# A minibinder interface on an MmcQ-like protein

A tryptophan on one strand of the MmcQ-like protein marks the site studied here, between a lysine and a loop rich in basic residues. The starting minibinder, 64 residues long, meets this surface mainly through its first two helices and the loop joining them. All structures and binding outcomes below are computed predictions, and none comes from an assay.

Target sequence: MDDSAFRDYCLGLPGAFEDHPFGPGATVFKVAGSPEGRVKMFALLWDGSDPARANLKCEPILADQLRAAHPEITPGYHMSKKHWNTVACAGSLDDATVRDLIEDSYDLVVESLPKAERERLGWKGLTRG

Starting binder: SQIYEDAMKFRYAGLMDAEDIKDLVSNLSPENKKIFEELEKKNGGDLSKAAKDFAEYLFKKLQQ

Computed backbone of the complex, before any changes:
Amino acid sequence: MDDSAFRDYCLGLPGAFEDHPFGPGATVFKVAGSPEGRVKMFALLWDGSDPARANLKCEPILADQLRAAHPEITPGYHMSKKHWNTVACAGSLDDATVRDLIEDSYDLVVESLPKAERERLGWKGLTRG
Amino acid sequence: SQIYEDAMKFRYAGLMDAEDIKDLVSNLSPENKKIFEELEKKNGGDLSKAAKDFAEYLFKKLQQ
């Protein structure tokens, strides 16, 4: 998956928008349930990577399993390594798998939002389970 | 450098959940953990604001 496809998928999620809060080098994908609600990051794309390289939130047990199964998945660069992975979006990771990892990260972040904000987003959780 | 690594981690931590911030703080040196706790108190317990202030503190140290 290239940077453009990764970006487009992130921006297609409810309430998602992009920002460059720290200048060039990384695109941050954020979600908020309302204009007055707390803004949370659910993905970070390291600009200019080929293939696309991104940080995604993941449940700690699943994160360990994914890292063991996929060399493309490593502990989150510049983030909590317990809760975040760095994903090189190529090799053993087809686009469907990358999209699932994006949705997993988004769902974890949205689940942390207040109930009213989750309802405004209309997100029902992970599509595959 | 470790200062740079911590500065980058805490730069993004302001956009993350409390569990993420607490994990990062648990890995700090005792000296830096005390500094973070002082910033947390200054910000009325707001971990996200404390993480932002702590990143700024570390970046200033790197410029010296």

Each mutant is made from, and compared with, the best design so far, called the template.

## The second helix and the histidine-bearing loop

D20N replaces the binder's Asp20, which forms a salt bridge with the target's Lys57, hydrogen-bonds to Trp84 and rests against His83. It yields a binder predicted to grip far less firmly than the template. No reliable pose emerges. Asparagine keeps the size but drops the charge, suggesting that the carboxylate matters.

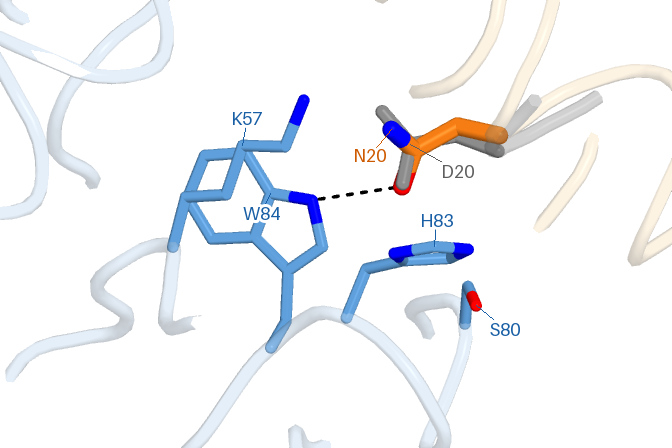
D20N near the target's Lys57, His83 and Trp84, with the old side chain gray, the new one orange and target residues blue. Only one of the repeated predictions is pictured each time, with dashes for its possible hydrogen bonds; the text follows the consensus of the predictions, so the two can differ.

L24F enlarges the binder's Leu24, which lies against the target's Ser80. According to the prediction, this mutant binds much worse than the template. Its placement is uncertain, and the ring may be too bulky to sit beside the loop.

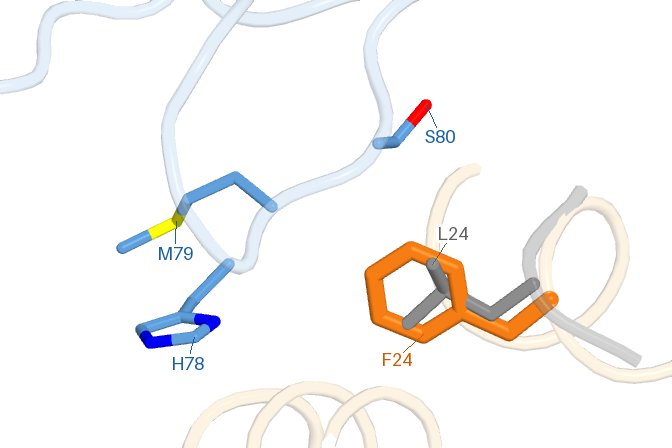
L24F with the target's His78, Met79 and Ser80.

K9Q alters the binder's Lys9, which touches the target's His78 and lies near the like charge of Lys81. With it introduced, the predicted affinity rises, and this mutant becomes the template. Gln9 keeps the His78 contact and hydrogen-bonds to the backbone of the target's Met79. The new bond and relief from repulsion probably both help.

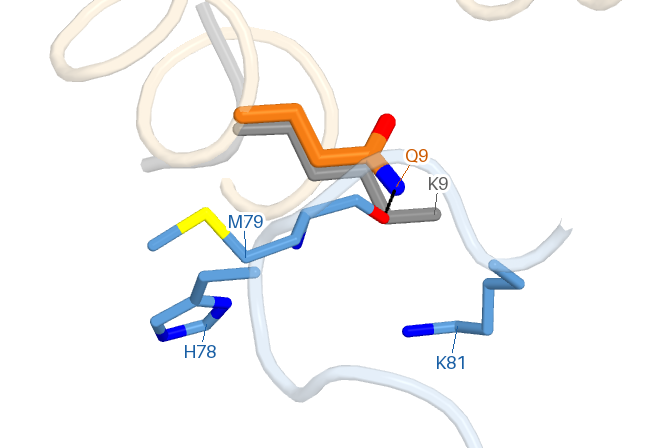
K9Q beside the target's His78, Met79 and Lys81.

E19P removes the binder's Glu19, which pairs with the target's Lys57 and leans on His83. The computed result is much poorer binding. Pro19 only grazes His83, and the salt bridge is gone. Elsewhere, the binder's Leu15 gains contact with the target's Phe22, while the binder's Ser48 loses its hydrogen bond to the target's Arg38. Proline probably removes a polar partner for the lysine and may also strain the backbone.

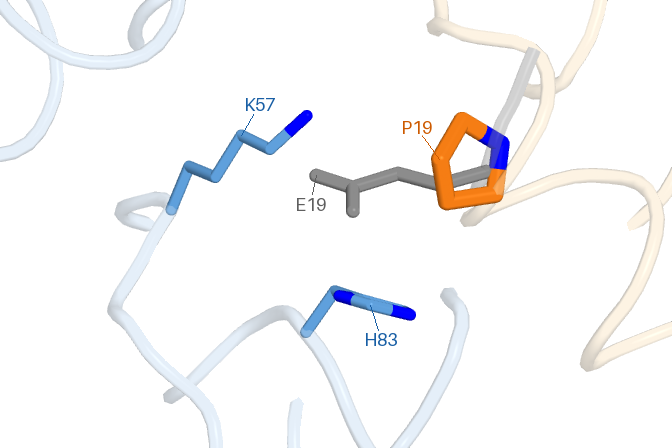
E19P with the target's Lys57 and His83.

D20A trims the binder's Asp20, the partner of the target's Lys57, His83 and Trp84, to a methyl side chain. The mutant is expected to hold the target less firmly than the template. Ala20 retains only His83, and among other shifts the binder's Met16 leaves the target's Met41. Losing the polar bonds plausibly explains the cost, though the contacts do not show why alanine fares better than asparagine.

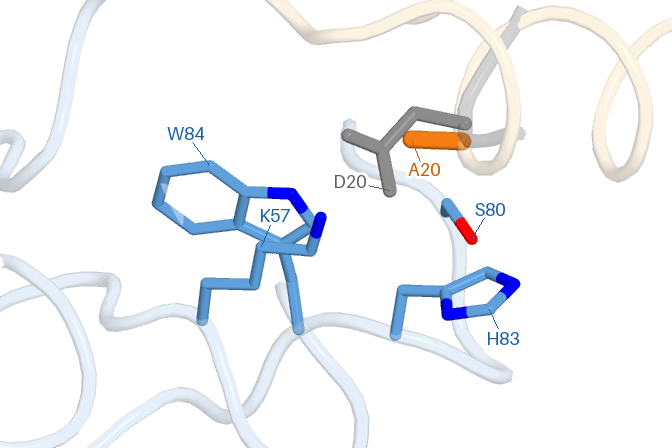
D20A among the target's Lys57, Ser80, His83 and Trp84.

E19N puts a shorter, neutral residue in place of the binder's Glu19, which contacts the target's Lys57 and His83. The model has it binding about as well as the template, which is retained. Asn19 hydrogen-bonds to Lys57 and still touches His83, so a neutral polar partner appears sufficient. The Ser48 bond to the target's Arg38 disappears again, without evident cost.

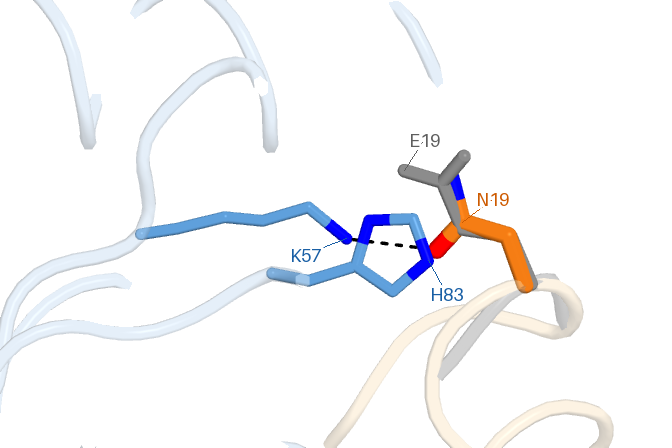
E19N next to the target's Lys57 and His83.

## The first helix and the connecting loop

L15Y changes the binder's Leu15, which sits against the target's Lys30 and Met41 and shares a backbone hydrogen bond with the latter. With tyrosine here, the modelled affinity falls. Tyr15 keeps these interactions and also reaches Pro21 and Phe22, so the contacts do not explain the decline.

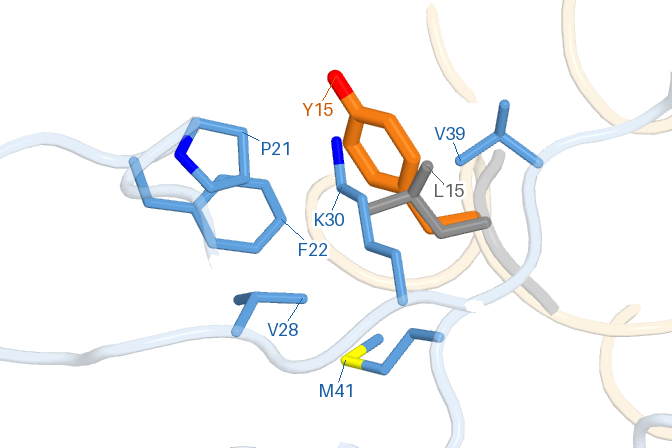
L15Y with the target's Pro21, Phe22, Lys30 and Met41.

D17I replaces the binder's loop residue Asp17, which forms a salt bridge with the target's Lys57 and a hydrogen bond with Ser112. The prediction is improved binding, and the mutation joins K9Q in the template. Ile17 nestles against the target's Lys40, Lys57 and Ser112. The binder's Arg11 and Leu15 also gain interactions with the target's Phe22, while the Ser48 bond is lost. Lysines have long hydrocarbon stems, and covering them may be worth more here than pairing with their charges.

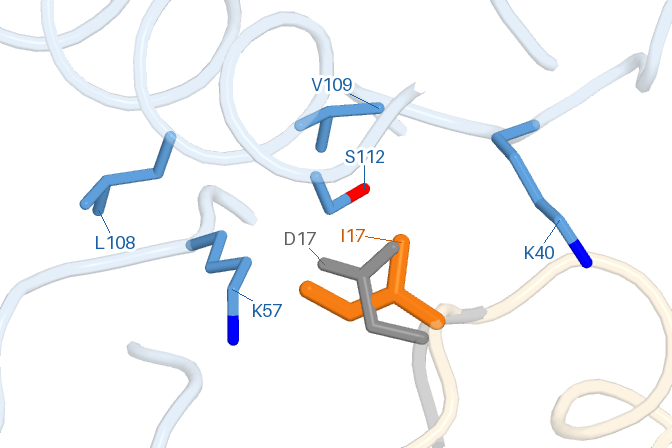
D17I among the target's Lys40, Lys57, Val109 and Ser112.

R11Q shortens the binder's Arg11, which lies on the target's Phe22 and hydrogen-bonds to its backbone. It yields a binder predicted to grip about as firmly as the template, and it is not carried forward. Gln11 keeps the packing without the hydrogen bond, which therefore seems dispensable.

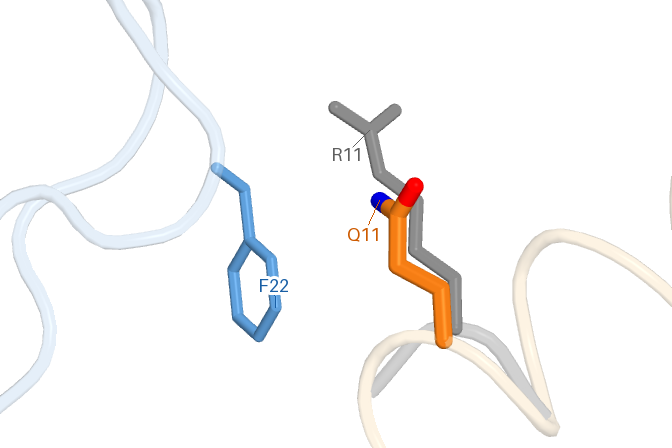
R11Q beside the target's Phe22.

## The second helix against Lys57 and Trp84

D20Q substitutes a longer amide for the binder's Asp20, which in this template packs and pairs with the target's Lys57 and hydrogen-bonds to Trp84. According to the prediction, the mutant binds far worse. The model cannot place it with confidence. Both the lost charge and the extra length may contribute.

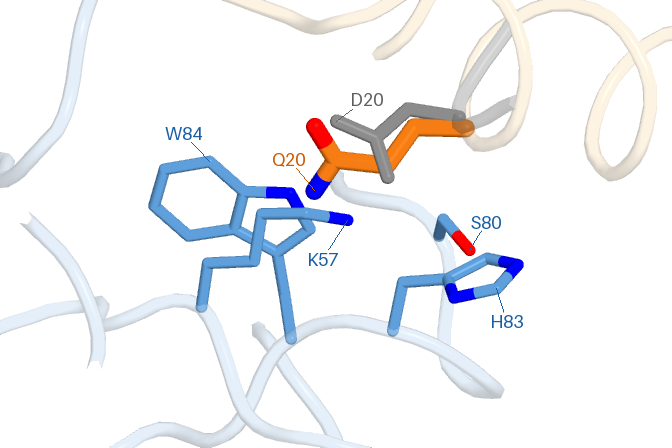
D20Q laid onto the earlier design's pose, with the target's Lys57, His83 and Trp84.

E19I makes the binder's Glu19, the neighbour of the target's Lys57 and His83, hydrophobic. With this mutation, the expected affinity drops. Ile19 touches only His83, and the binder's Gln9 stops packing against the target's Met79. Unlike asparagine, isoleucine offers Lys57 no hydrogen bond, which is a likely cause.

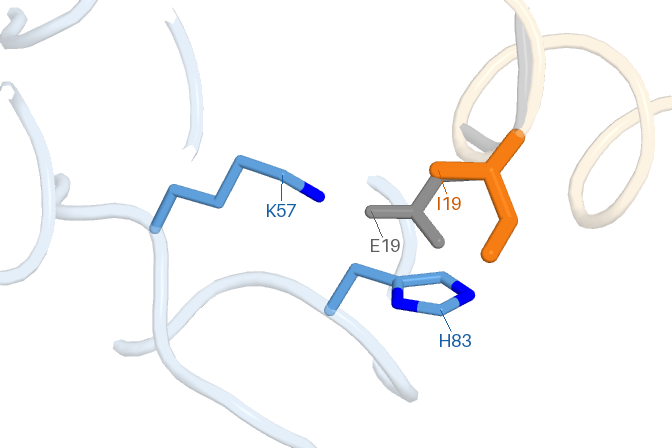
E19I with the target's Lys57 and His83.

D20E lengthens the binder's Asp20 by one methylene, preserving the carboxylate that engages the target's Lys57 and Trp84. The computed outcome is much weaker binding. Glu20 keeps both bonds and adds packing with His83 and Trp84, but its neighbours rearrange. The binder's Glu19 loses its salt bridge, Ile17 leaves the target's Lys40, and Asp23 trades the target's Ser80 for Lys82 and His83. Charge alone seems insufficient, perhaps because the longer side chain disturbs the surrounding fit.

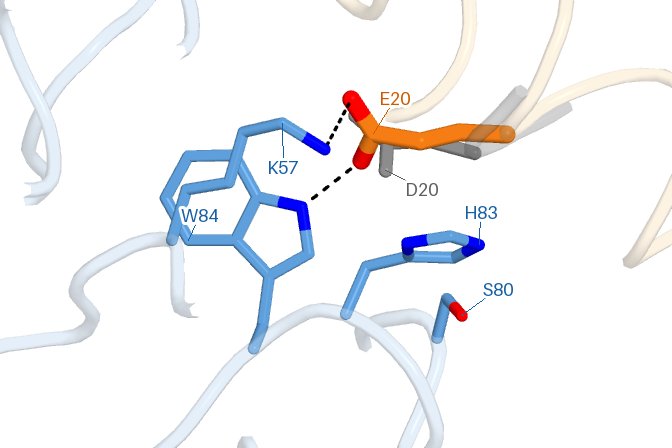
D20E among the target's Lys57, Ser80, His83 and Trp84.

E19R reverses the charge of the binder's Glu19, which pairs with the target's Lys57 and touches His83. It gives a mutant predicted to grip far less firmly than the template. No dependable pose is found, plausibly because a large cation is repelled by this basic surface.

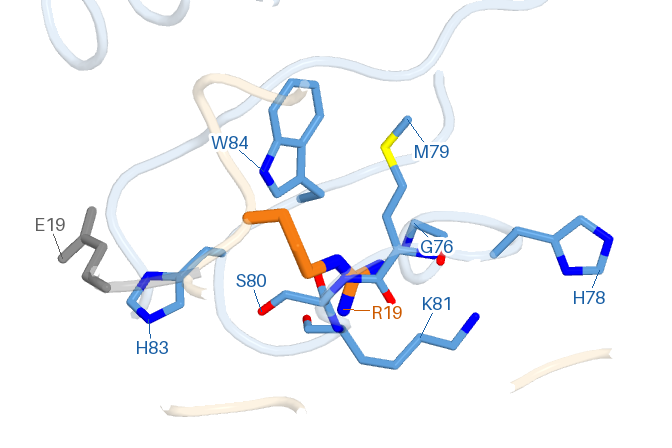
E19R laid onto the earlier design's pose, with the target's Ser80, Lys81, His83 and Trp84.

D20P places proline at the binder's Asp20, otherwise bonded to the target's Lys57 and Trp84. In the model, this mutant binds much worse than the template. Its pose is unresolved. Proline can make neither side-chain bond and may distort the helix.

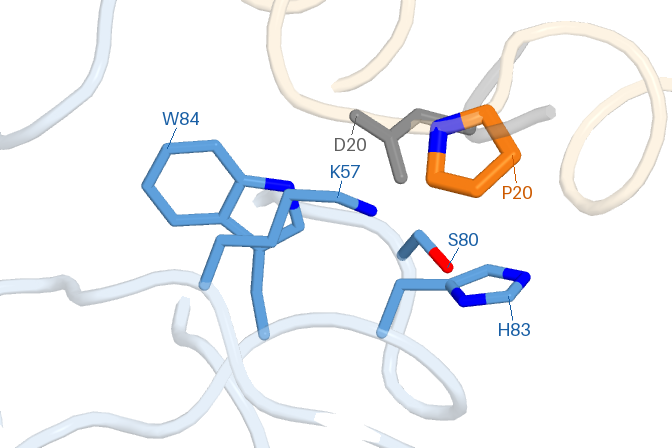
D20P laid onto the earlier design's pose, with the target's Lys57, His83 and Trp84.

D20L exchanges the same aspartate, with its bonds to the target's Lys57 and Trp84, for a hydrocarbon of similar shape. The predicted affinity falls sharply. Again there is no trustworthy placement. Leucine probably fills the space while leaving both polar partners unsatisfied.

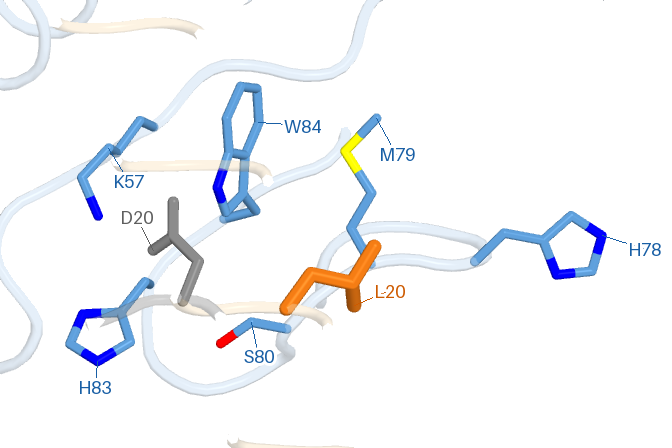
D20L laid onto the earlier design's pose, with the target's Lys57, Met79, His83 and Trp84.

## The margins of the interface

L24N makes the binder's Leu24, which rests on the target's Ser80, smaller and polar. The prediction is poorer binding. Asn24 merely brushes Met79 and Ser80, although the binder's Met16 gains contact with the target's Trp84. Together with L24F, this suggests a preference for a medium-sized hydrophobic side chain.

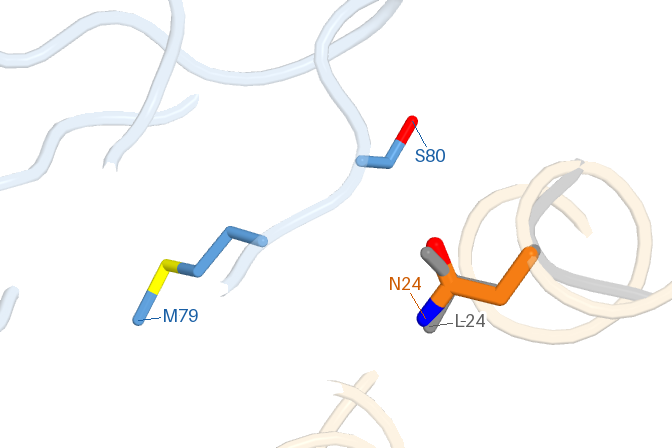
L24N beside the target's Met79 and Ser80.

G14Q adds a side chain at the binder's Gly14, which has only a glancing contact with the target's Lys40. It yields a binder expected to grip more firmly, and this mutant becomes the template. Gln14 just skims the target's Phe22, too little to explain the gain. Glutamine favors helices more than glycine does, so it may steady the first helix.

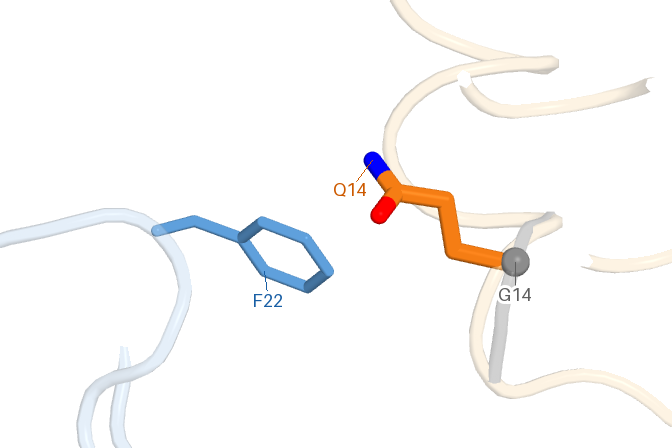
G14Q near the target's Phe22.

E5M replaces the binder's Glu5, which packs and hydrogen-bonds with the target's His78 and forms a salt bridge with Lys81. According to the prediction, the mutant binds worse than the template. Met5 keeps only the His78 packing, and the binder's Gln9 loses its hold on the target's Met79. Glutamate may therefore help seat this stretch of helix against the loop.

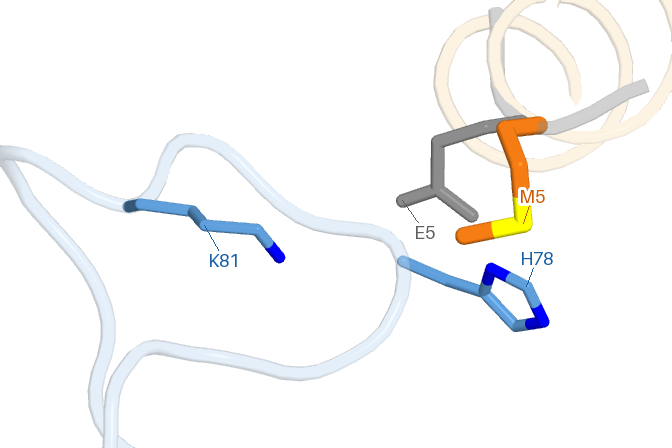
E5M with the target's His78 and Lys81.

## What the target favors

The best design carries K9Q, G14Q and D17I. It has a confidently modelled interface and is predicted to bind far better than the starting binder.

Final binder: SQIYEDAMQFRYAQLMIAEDIKDLVSNLSPENKKIFEELEKKNGGDLSKAAKDFAEYLFKKLQQ

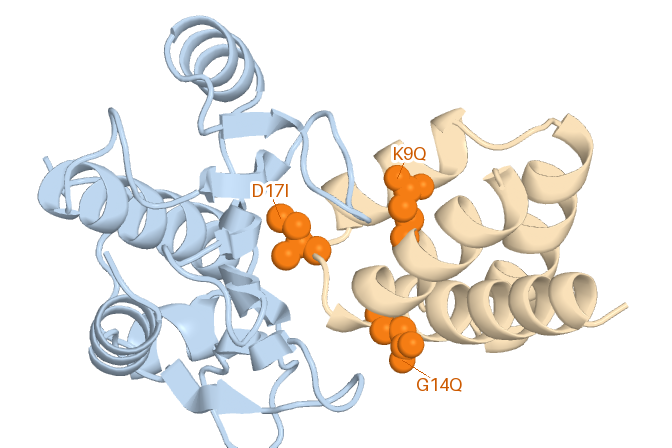
The whole final complex, with the target pale blue, the binder pale orange and side chains that differ from the start as orange spheres.

Above all, the predictions favor aspartate at binder position 20, where a short carboxylate links the target's Lys57 and Trp84. Every replacement tried, even glutamate, weakens predicted binding. Position 19 accepts either glutamate or asparagine as a polar partner for Lys57, whereas position 17 does better with isoleucine against the lysine stems and Val109.

Along the target's loop from His78 to His83, the model prefers glutamate at binder position 5, glutamine at 9 and leucine at 24. Near the target's Phe22, it favors leucine over tyrosine at 15 and glutamine over glycine at 14, while 11 takes arginine or glutamine. The binder's Tyr12, against the target's Phe22, Leu44, Trp46 and His78, and its Met16, against Met41 and Met79, supply central packing but remain untested.

The predictions argue against positive charge at 9 or 19, proline at 19 or 20, larger aromatic rings at 15 or 24, and hydrophobic replacements for the polar residues at 5, 19 and 20.